# Replacements in a minibinder against a tautomerase

The target is a tautomerase from Alicyclobacillaceae.

Target sequence: MIIVRVHMLRGRSTELKHQLLRQLTEQTATTLGVERQSIRVFIVELEPDHWGIAGEPASKINGRSLSGSQSSAEEVEPRNHIVDSRN

Starting binder: GPEEEKALKEIIKAGKGMLEVIKEVIEEEEDEEMFLMKILIRAKKVPETFLEVEMKEPIPKKDAKKILKKAKKRAKNFPDLEFTITFRKVN

In silico complex, binder last:
């Protein structure tokens, strides 16, 4: 069984979310050669008030509200990381 | 917003690449020591947008090492994404 979770801010259309469910299922099934019944796809939406950046709610700092406002300063951290972890 | 939609498209594309790595490696054979794998692909500019792929079937240590090696190579094609791959031993 394969579980795919897509995490995003709330505000995407129902149509887009349904496309994601189909696309991720088809992509996983076709690429891995597994049956669709073995694939579970979840969309997890985050409210902007449920994120914090430097102790401030993300809805307050980045201008990214439920309405999709776009008036934030951009910050860049240009690193790729792969972590090898054995428990 | 348009930055978030761009990030969503990129993590889905990168996710396909990681599935291709998994398929390529898992067709090889077993060891006794087995691991559960999870892949997380995060957009650096929109860190609340990320893709998580969890494999519920364990894989041998040999395959885990190969997947990690190939995944590092593919991650270089996506400089705006952060990749985290974890392996947890099954006991």
């Amino acid at each position: 069984m394969i579980i795919v979770r897509v995490h995003m801010l709330r505000g995407r259309s129902t149509e887009l979310k349904h496309q994601l469910l189909r696309q991720l299922t088809e992509q996983t099934a076709t690429t891995l050669g597994v049956e669709r019944q073995s694939i579970r796809v979840f969309i997890v939406e985050l409210e902007p008030d449920h994120w914090g950046i430097a102790g401030e709610p993300a809805s307050k700092i980045n201008g990214r509200s439920l309405s999709g406002s776009q008036s934030s300063a951009e910050e860049v951290e240009p690193r790729n990381h792969i972590v090898d972890s054995r428990n | 917003g348009p930055e978030e939609e761009k990030a969503l498209k990129e993590i889905i594309k990168a996710g396909k690449g990681m599935l291709e790595v998994i398929k390529e490696v898992i067709e090889e054979e077993e060891d006794e020591e087995m691991f559960l794998m999870k892949i997380l692909i995060r957009a650096k500019k929109v860190p609340e947008t990320f893709l998580e792929v969890e494999m519920k079937e364990p894989i041998p240590k040999k395959d885990a090492k190969k997947i990690l090696k190939k995944a590092k190579k593919r991650a270089k094609n996506f400089p705006d994404l952060e990749f985290t791959i974890t392996f947890r031993k099954v006991n």

Every structure and change in binding described here is predicted, not measured.

## Step 1: F35Y and F87M

Q: Is the binder with F35Y and F87M predicted to be stronger than the starting design?

A: No, weaker, so the start remains the incumbent. Binder F35, in strand 1, has no lasting target contact, while F87, in strand 3, hydrogen-bonds backbone to backbone with target S85. The variant cannot be placed reliably, leaving the cause uncertain.

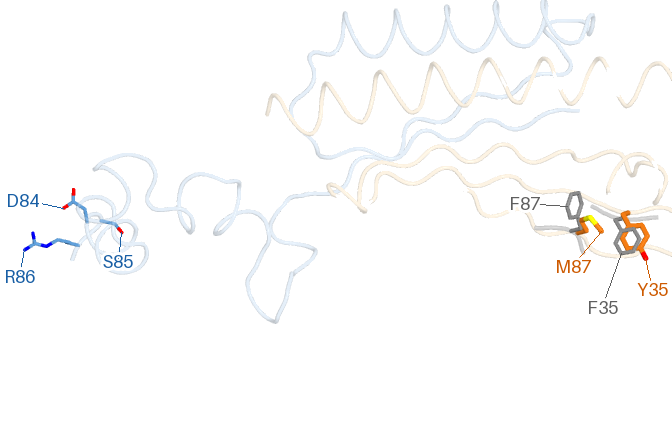
F87M and F35Y with target D84, S85 and R86; close-ups show old side chains gray, new ones orange and target residues blue. Each close-up shows one of several predicted models, with close polar atoms joined by dashes; the description keeps to bonds found in a majority of the models.

## Step 2: T49L and F50D

Q: Should I prioritize T49L with F50D when choosing binders to make?

A: No; predicted binding falls. In binder strand 2, T49 grazes target H7 and M8, while F50 lies against H7 and pairs with its backbone. Aspartate forms strands poorly and might disturb that pairing, but the new pose is uncertain and neither replacement is tested alone.

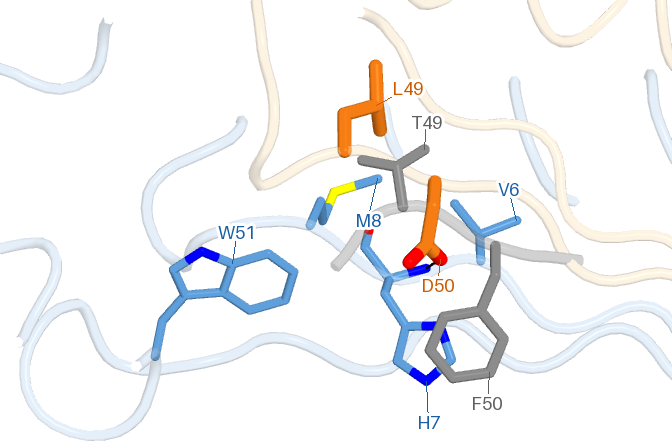
F50D and T49L with target V6, H7, M8 and W51.

## Step 3: K44I and F50E

Q: True or false: K44I with F50E is predicted to cost some binding.

A: True, and again no dependable pose emerges. Binder loop residue K44 has no persistent target contact to lose. Both this variant and the last put an acid at position 50, hinting that negative charge is unwelcome beside target H7.

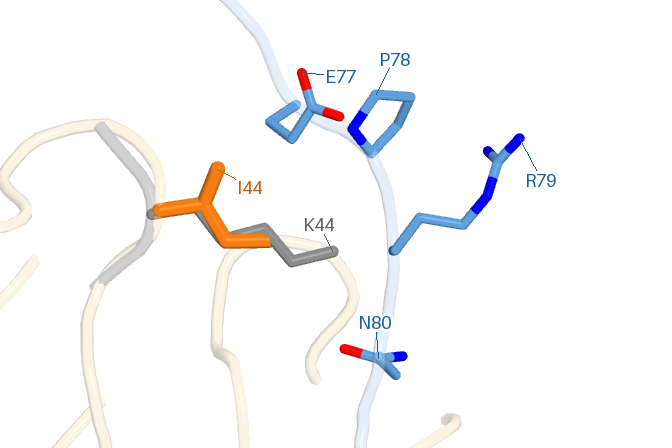
K44I, laid onto the earlier pose, with target E77, P78, R79 and N80.

## Step 4: G15E and F35Y

Q: Which direction does predicted binding move with G15E and F35Y?

A: Upward, and both enter the incumbent. G15, in binder helix 1, only brushes target Q27. Glutamate reaches farther, resting against target L24 and hydrogen-bonding to Q27 and T28; it also suits a helix better. Binder L51 gains target V4, while binder I12 and L19 lose target L24 and Q27, respectively. Y35 stays out of steady contact, so E15 is the likelier contributor, though it is not isolated.

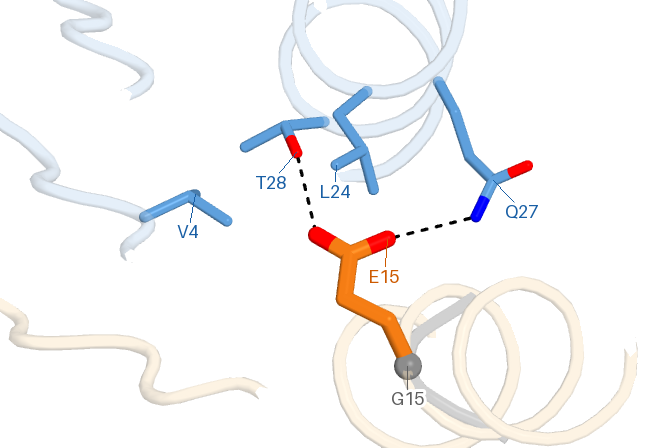
G15E, with the old binder laid onto the new pose, beside target V4, L24, Q27 and T28.

## Step 5: L51Y and M55I

Q: What do L51Y and M55I do to complex formation?

A: It is predicted to be strongly disfavoured. In binder strand 2, L51 nestles among target V4, V6 and L24, and M55 meets target I2 and L32. A bulky, polar-tipped tyrosine may fit that greasy patch badly, or branched isoleucine may lack methionine's reach. Without a trustworthy pose, both remain guesses.

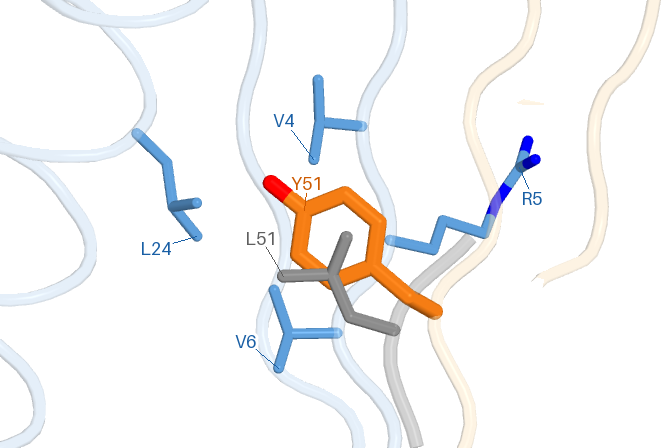
L51Y with target V4, R5, V6 and L24.

## Step 6: G1S and F50A

Q: Could you help me understand how G1S and F50A affect target recognition?

A: Predicted recognition is essentially the same, so the incumbent stays. The binder's first residue loses a faint touch on target R12, while A50 keeps both backbone pairing and packing with target H7. In the shifted pose, binder K56 gains target I3 and binder E15 loses target L24. The ring at 50 seems dispensable, so its removal probably does not explain steps 2 and 3.

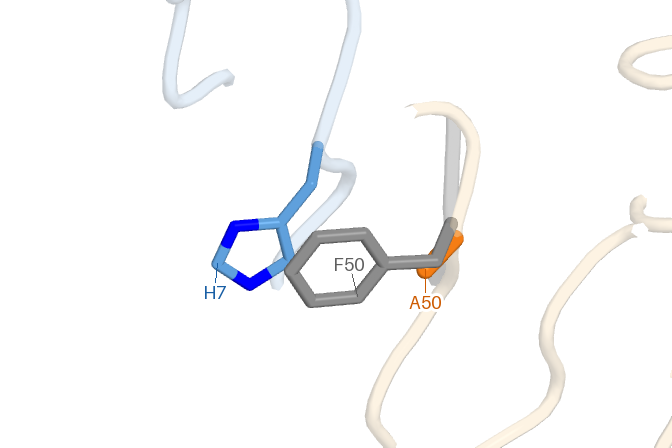
F50A with target H7.

## Step 7: M55F and K56M

Q: Is the M55F and K56M variant predicted to bind more strongly than the incumbent?

A: Yes, and it becomes the incumbent. As the pose shifts, binder F55 keeps target I2 but gives up L32. In the following loop, binder M56 retains its backbone bond and packing with target M1 and adds I3. More nonpolar bulk may suit the target's hydrophobic N-terminus, but the credit cannot be divided.

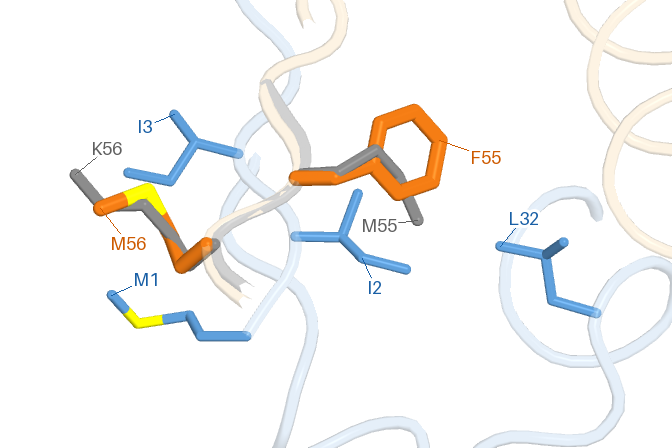
M55F and K56M, with the old binder laid onto the new pose, beside target M1, I2, I3 and L32.

## Step 8: E15R and E54K

Q: Do E15R and E54K deserve priority?

A: No; predicted binding drops. Binder R15 preserves glutamate's contacts with target L24, Q27 and T28. In strand 2, binder K54 still pairs with target I3's backbone, but the salt bridge to target R5 disappears and like charges become neighbours. The pose also shifts, pulling binder I12, L19 and I22 off target L20, T28 and L32, respectively.

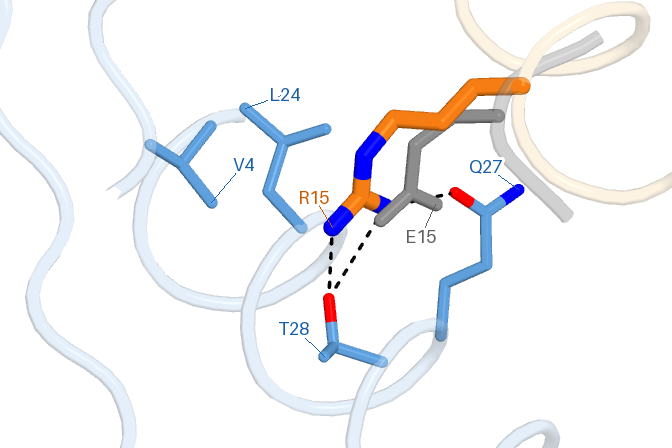
E15R with target V4, L24, Q27 and T28.

## Step 9: E33L and E54K

Q: True or false: E33L with E54K is expected to weaken binding.

A: True. Binder loop position 33 has no steady target contact either way. Binder K54 again forfeits the bridge to target R5, and the shifted pose separates binder I22 from target L32. With two different partners giving a loss, the charge reversal at 54 is the probable cause.

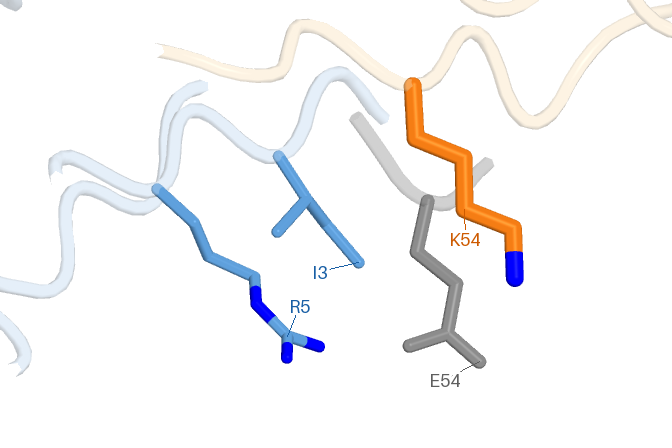
E54K with target I3 and R5.

## Step 10: V25T and V53I

Q: Which way do V25T and V53I move predicted binding?

A: Sharply upward, and both are carried forward. Position 25, in binder helix 1, makes no lasting target contact before or after. Position 53, in strand 2, only skims target I2, I3 and V4 with either side chain. The pose shifts, but the contacts do not explain the gain.

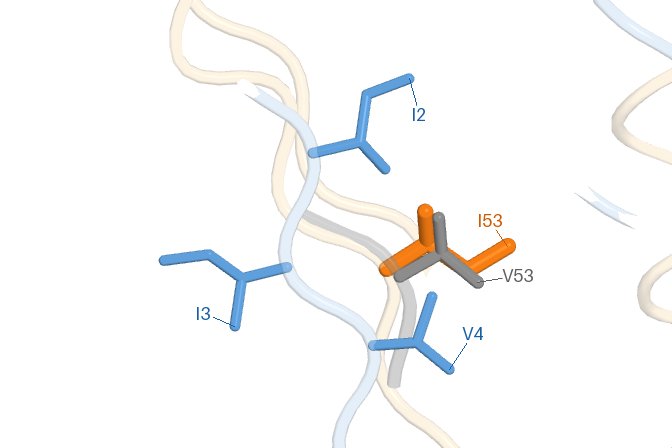
V53I with target I2, I3 and V4.

## Step 11: V46L and R88K

Q: What is the forecast for complex formation with V46L and R88K?

A: It is predicted to be about unchanged, and neither is kept. Binder loop position 46 remains without steady contact, while K88, in strand 3, picks up only a glancing touch on target S85. Both replacements are conservative and peripheral.

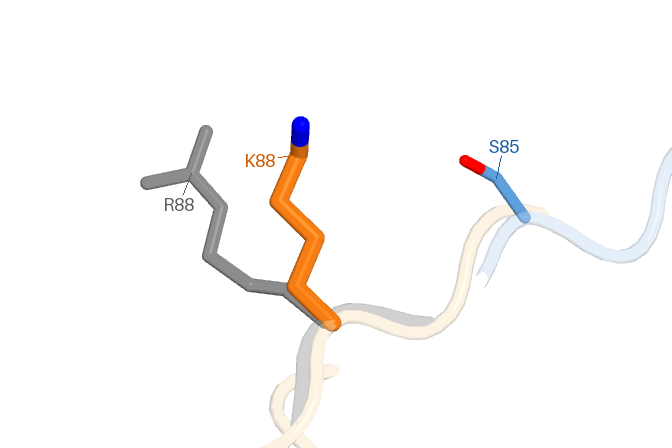
R88K, with the old binder laid onto the new pose, beside target S85.

## Step 12: E5K and K16G

Q: How do E5K and K16G affect recognition?

A: In the prediction it hardly changes, and the incumbent stands. In binder helix 1, position 5 just grazes target R12 with either charge. G16 trades lysine's packing against target Q27 for light touches on Q27 and T31. The pose shifts, and binder I12 and F87 gain target L24 and I82, perhaps compensating.

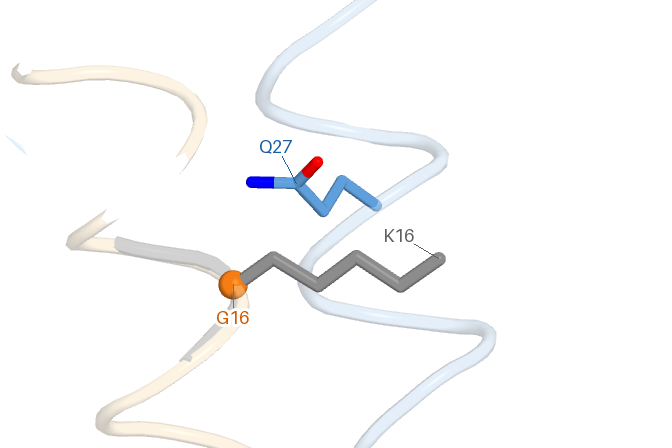
K16G, with the old binder laid onto the new pose, beside target Q27.

## Step 13: I12V and E30Y

Q: Do I12V and E30Y give a stronger predicted binder than the incumbent?

A: No, an equivalent one, which is set aside. Binder V12 packs against target Q23 and L24 instead of L20, keeping its backbone bond to Q27; loop position 30 stays uninvolved. Binder E5, L68 and F87 gain target L16, N80 and I82, while binder K16 loses Q27. A smaller hydrophobic residue seems adequate at 12.

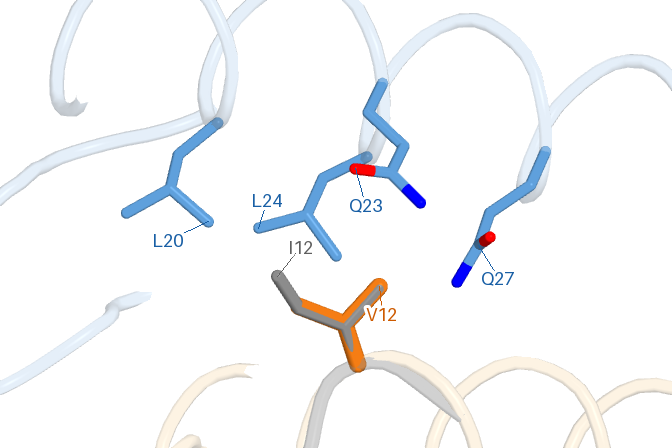
I12V, with the old binder laid onto the new pose, beside target L20, Q23, L24 and Q27.

## Step 14: I53V and M56K

Q: Should I prioritize I53V with M56K?

A: There is no particular reason; predicted binding holds level and the incumbent stays. Binder V53 now settles against target V4, and K56 matches methionine's contacts with target M1 and I3. The pose shifts, and binder E15 loses target L24. Since both replacements restore starting residues, T25 and F55 may matter more than their partners in steps 10 and 7.

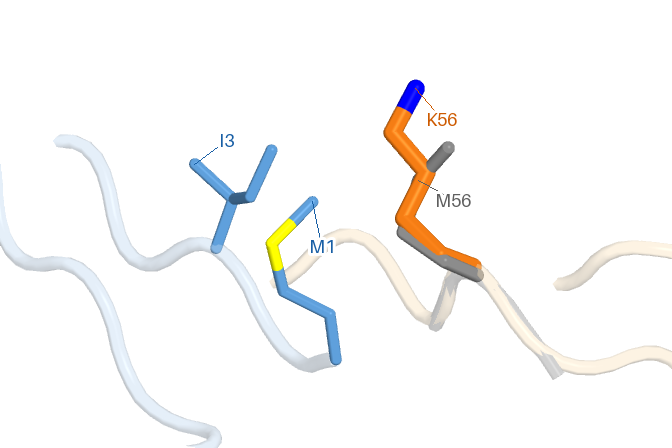
M56K with target M1 and I3.

## Step 15: M56V and E57Y

Q: True or false: M56V with E57Y would cost predicted binding.

A: False; it is retained, though neither replacement is adopted. Binder V56 keeps the contacts with target M1 and I3, and its loop neighbour Y57 exchanges a slight touch on M1 for packing against I2. Binder E54 also leans onto target I3 as the pose shifts. The added packing brings no evident benefit.

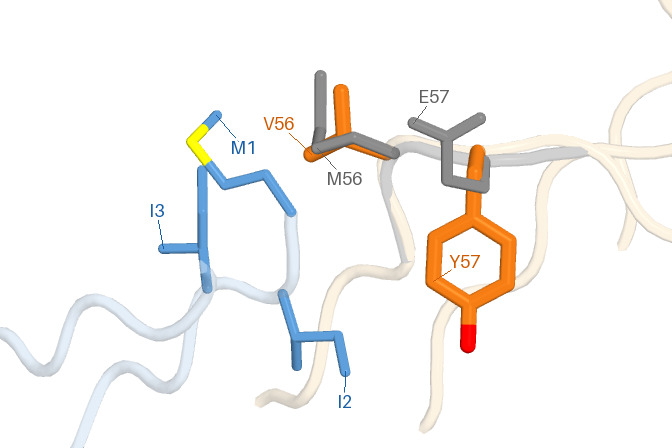
M56V and E57Y, with the old binder laid onto the new pose, beside target M1, I2 and I3.

## Step 16: E5Q and F50Y

Q: Where does predicted binding go with E5Q and F50Y?

A: It stays flat, and the incumbent remains. Binder Q5 still only brushes target R12. Binder Y50 keeps the pairing and packing with target H7 and adds a hydrogen bond to it, which may merely replace one with water.

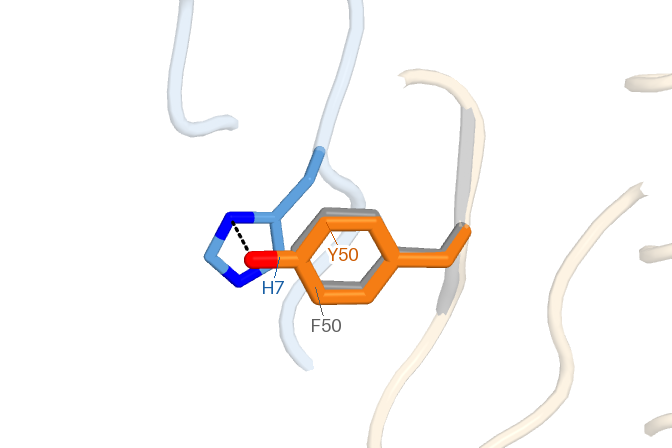
F50Y, with the old binder laid onto the new pose, beside target H7.

## Step 17: E20L and E48H

Q: How does complex formation fare with E20L and E48H?

A: It is predicted to be about the same, so neither is kept. Binder L20, in helix 1, lies against target T31 as glutamate does, and loop residue H48 preserves the packing with target L9 and W51. The pose shifts, and binder E15 loses target L24. Neither site appears to need an acid.

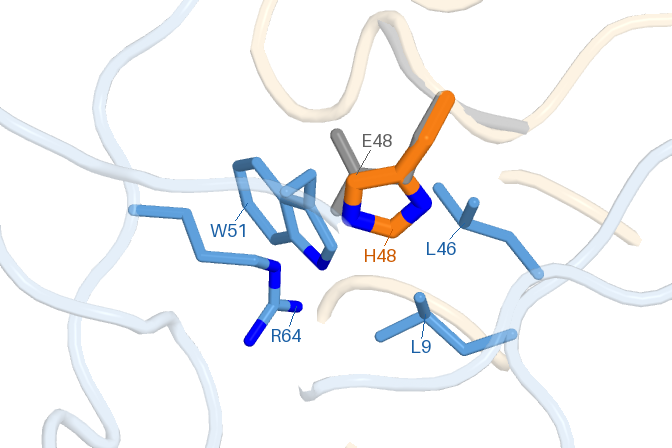
E48H, with the old binder laid onto the new pose, beside target L9, L46, W51 and R64.

## What this target wants

The best design comes from step 10 and carries G15E, V25T, F35Y, V53I, M55F and K56M. It is predicted to bind far better than the start, with a confidently modelled interface.

Final binder: GPEEEKALKEIIKAEKGMLEVIKETIEEEEDEEMYLMKILIRAKKVPETFLEIEFMEPIPKKDAKKILKKAKKRAKNFPDLEFTITFRKVN

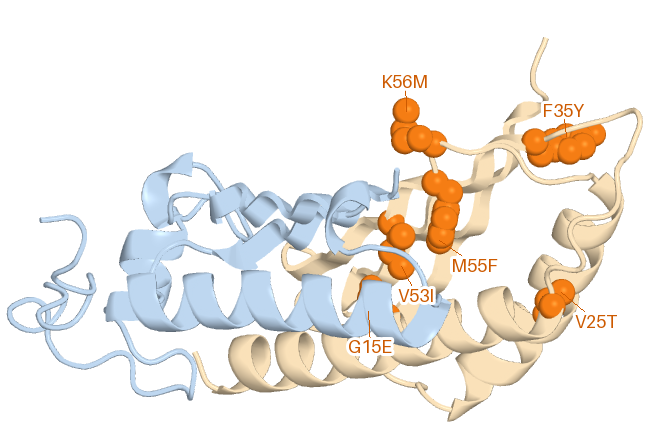
The final complex, with the target pale blue, the binder pale orange and side chains that differ from the start as orange spheres.

The predictions favor a binder strand that pairs its backbone with target M1, I3, R5 and H7 through positions 56, 54, 52 and 50. Binder E52 and E54 supply acids for target R5, while L51 and F55 cover the hydrophobic V4, V6, L24 and I2. Position 50 tolerates alanine or an aromatic ring, and 56 accepts methionine, lysine or valine.

Along binder helix 1, they favor a hydrophobic residue at 12 and a long hydrogen-bonding one at 15, such as glutamate, facing target Q27 and T28. Binder L19, I22 and K23 meet target L32, and binder E4 bridges to target R12, though these positions go untested. T25 is worth keeping despite its unexplained role.

The predictions argue against lysine at 54 and, less certainly, against acids at 50 and the combination of L51Y with M55I.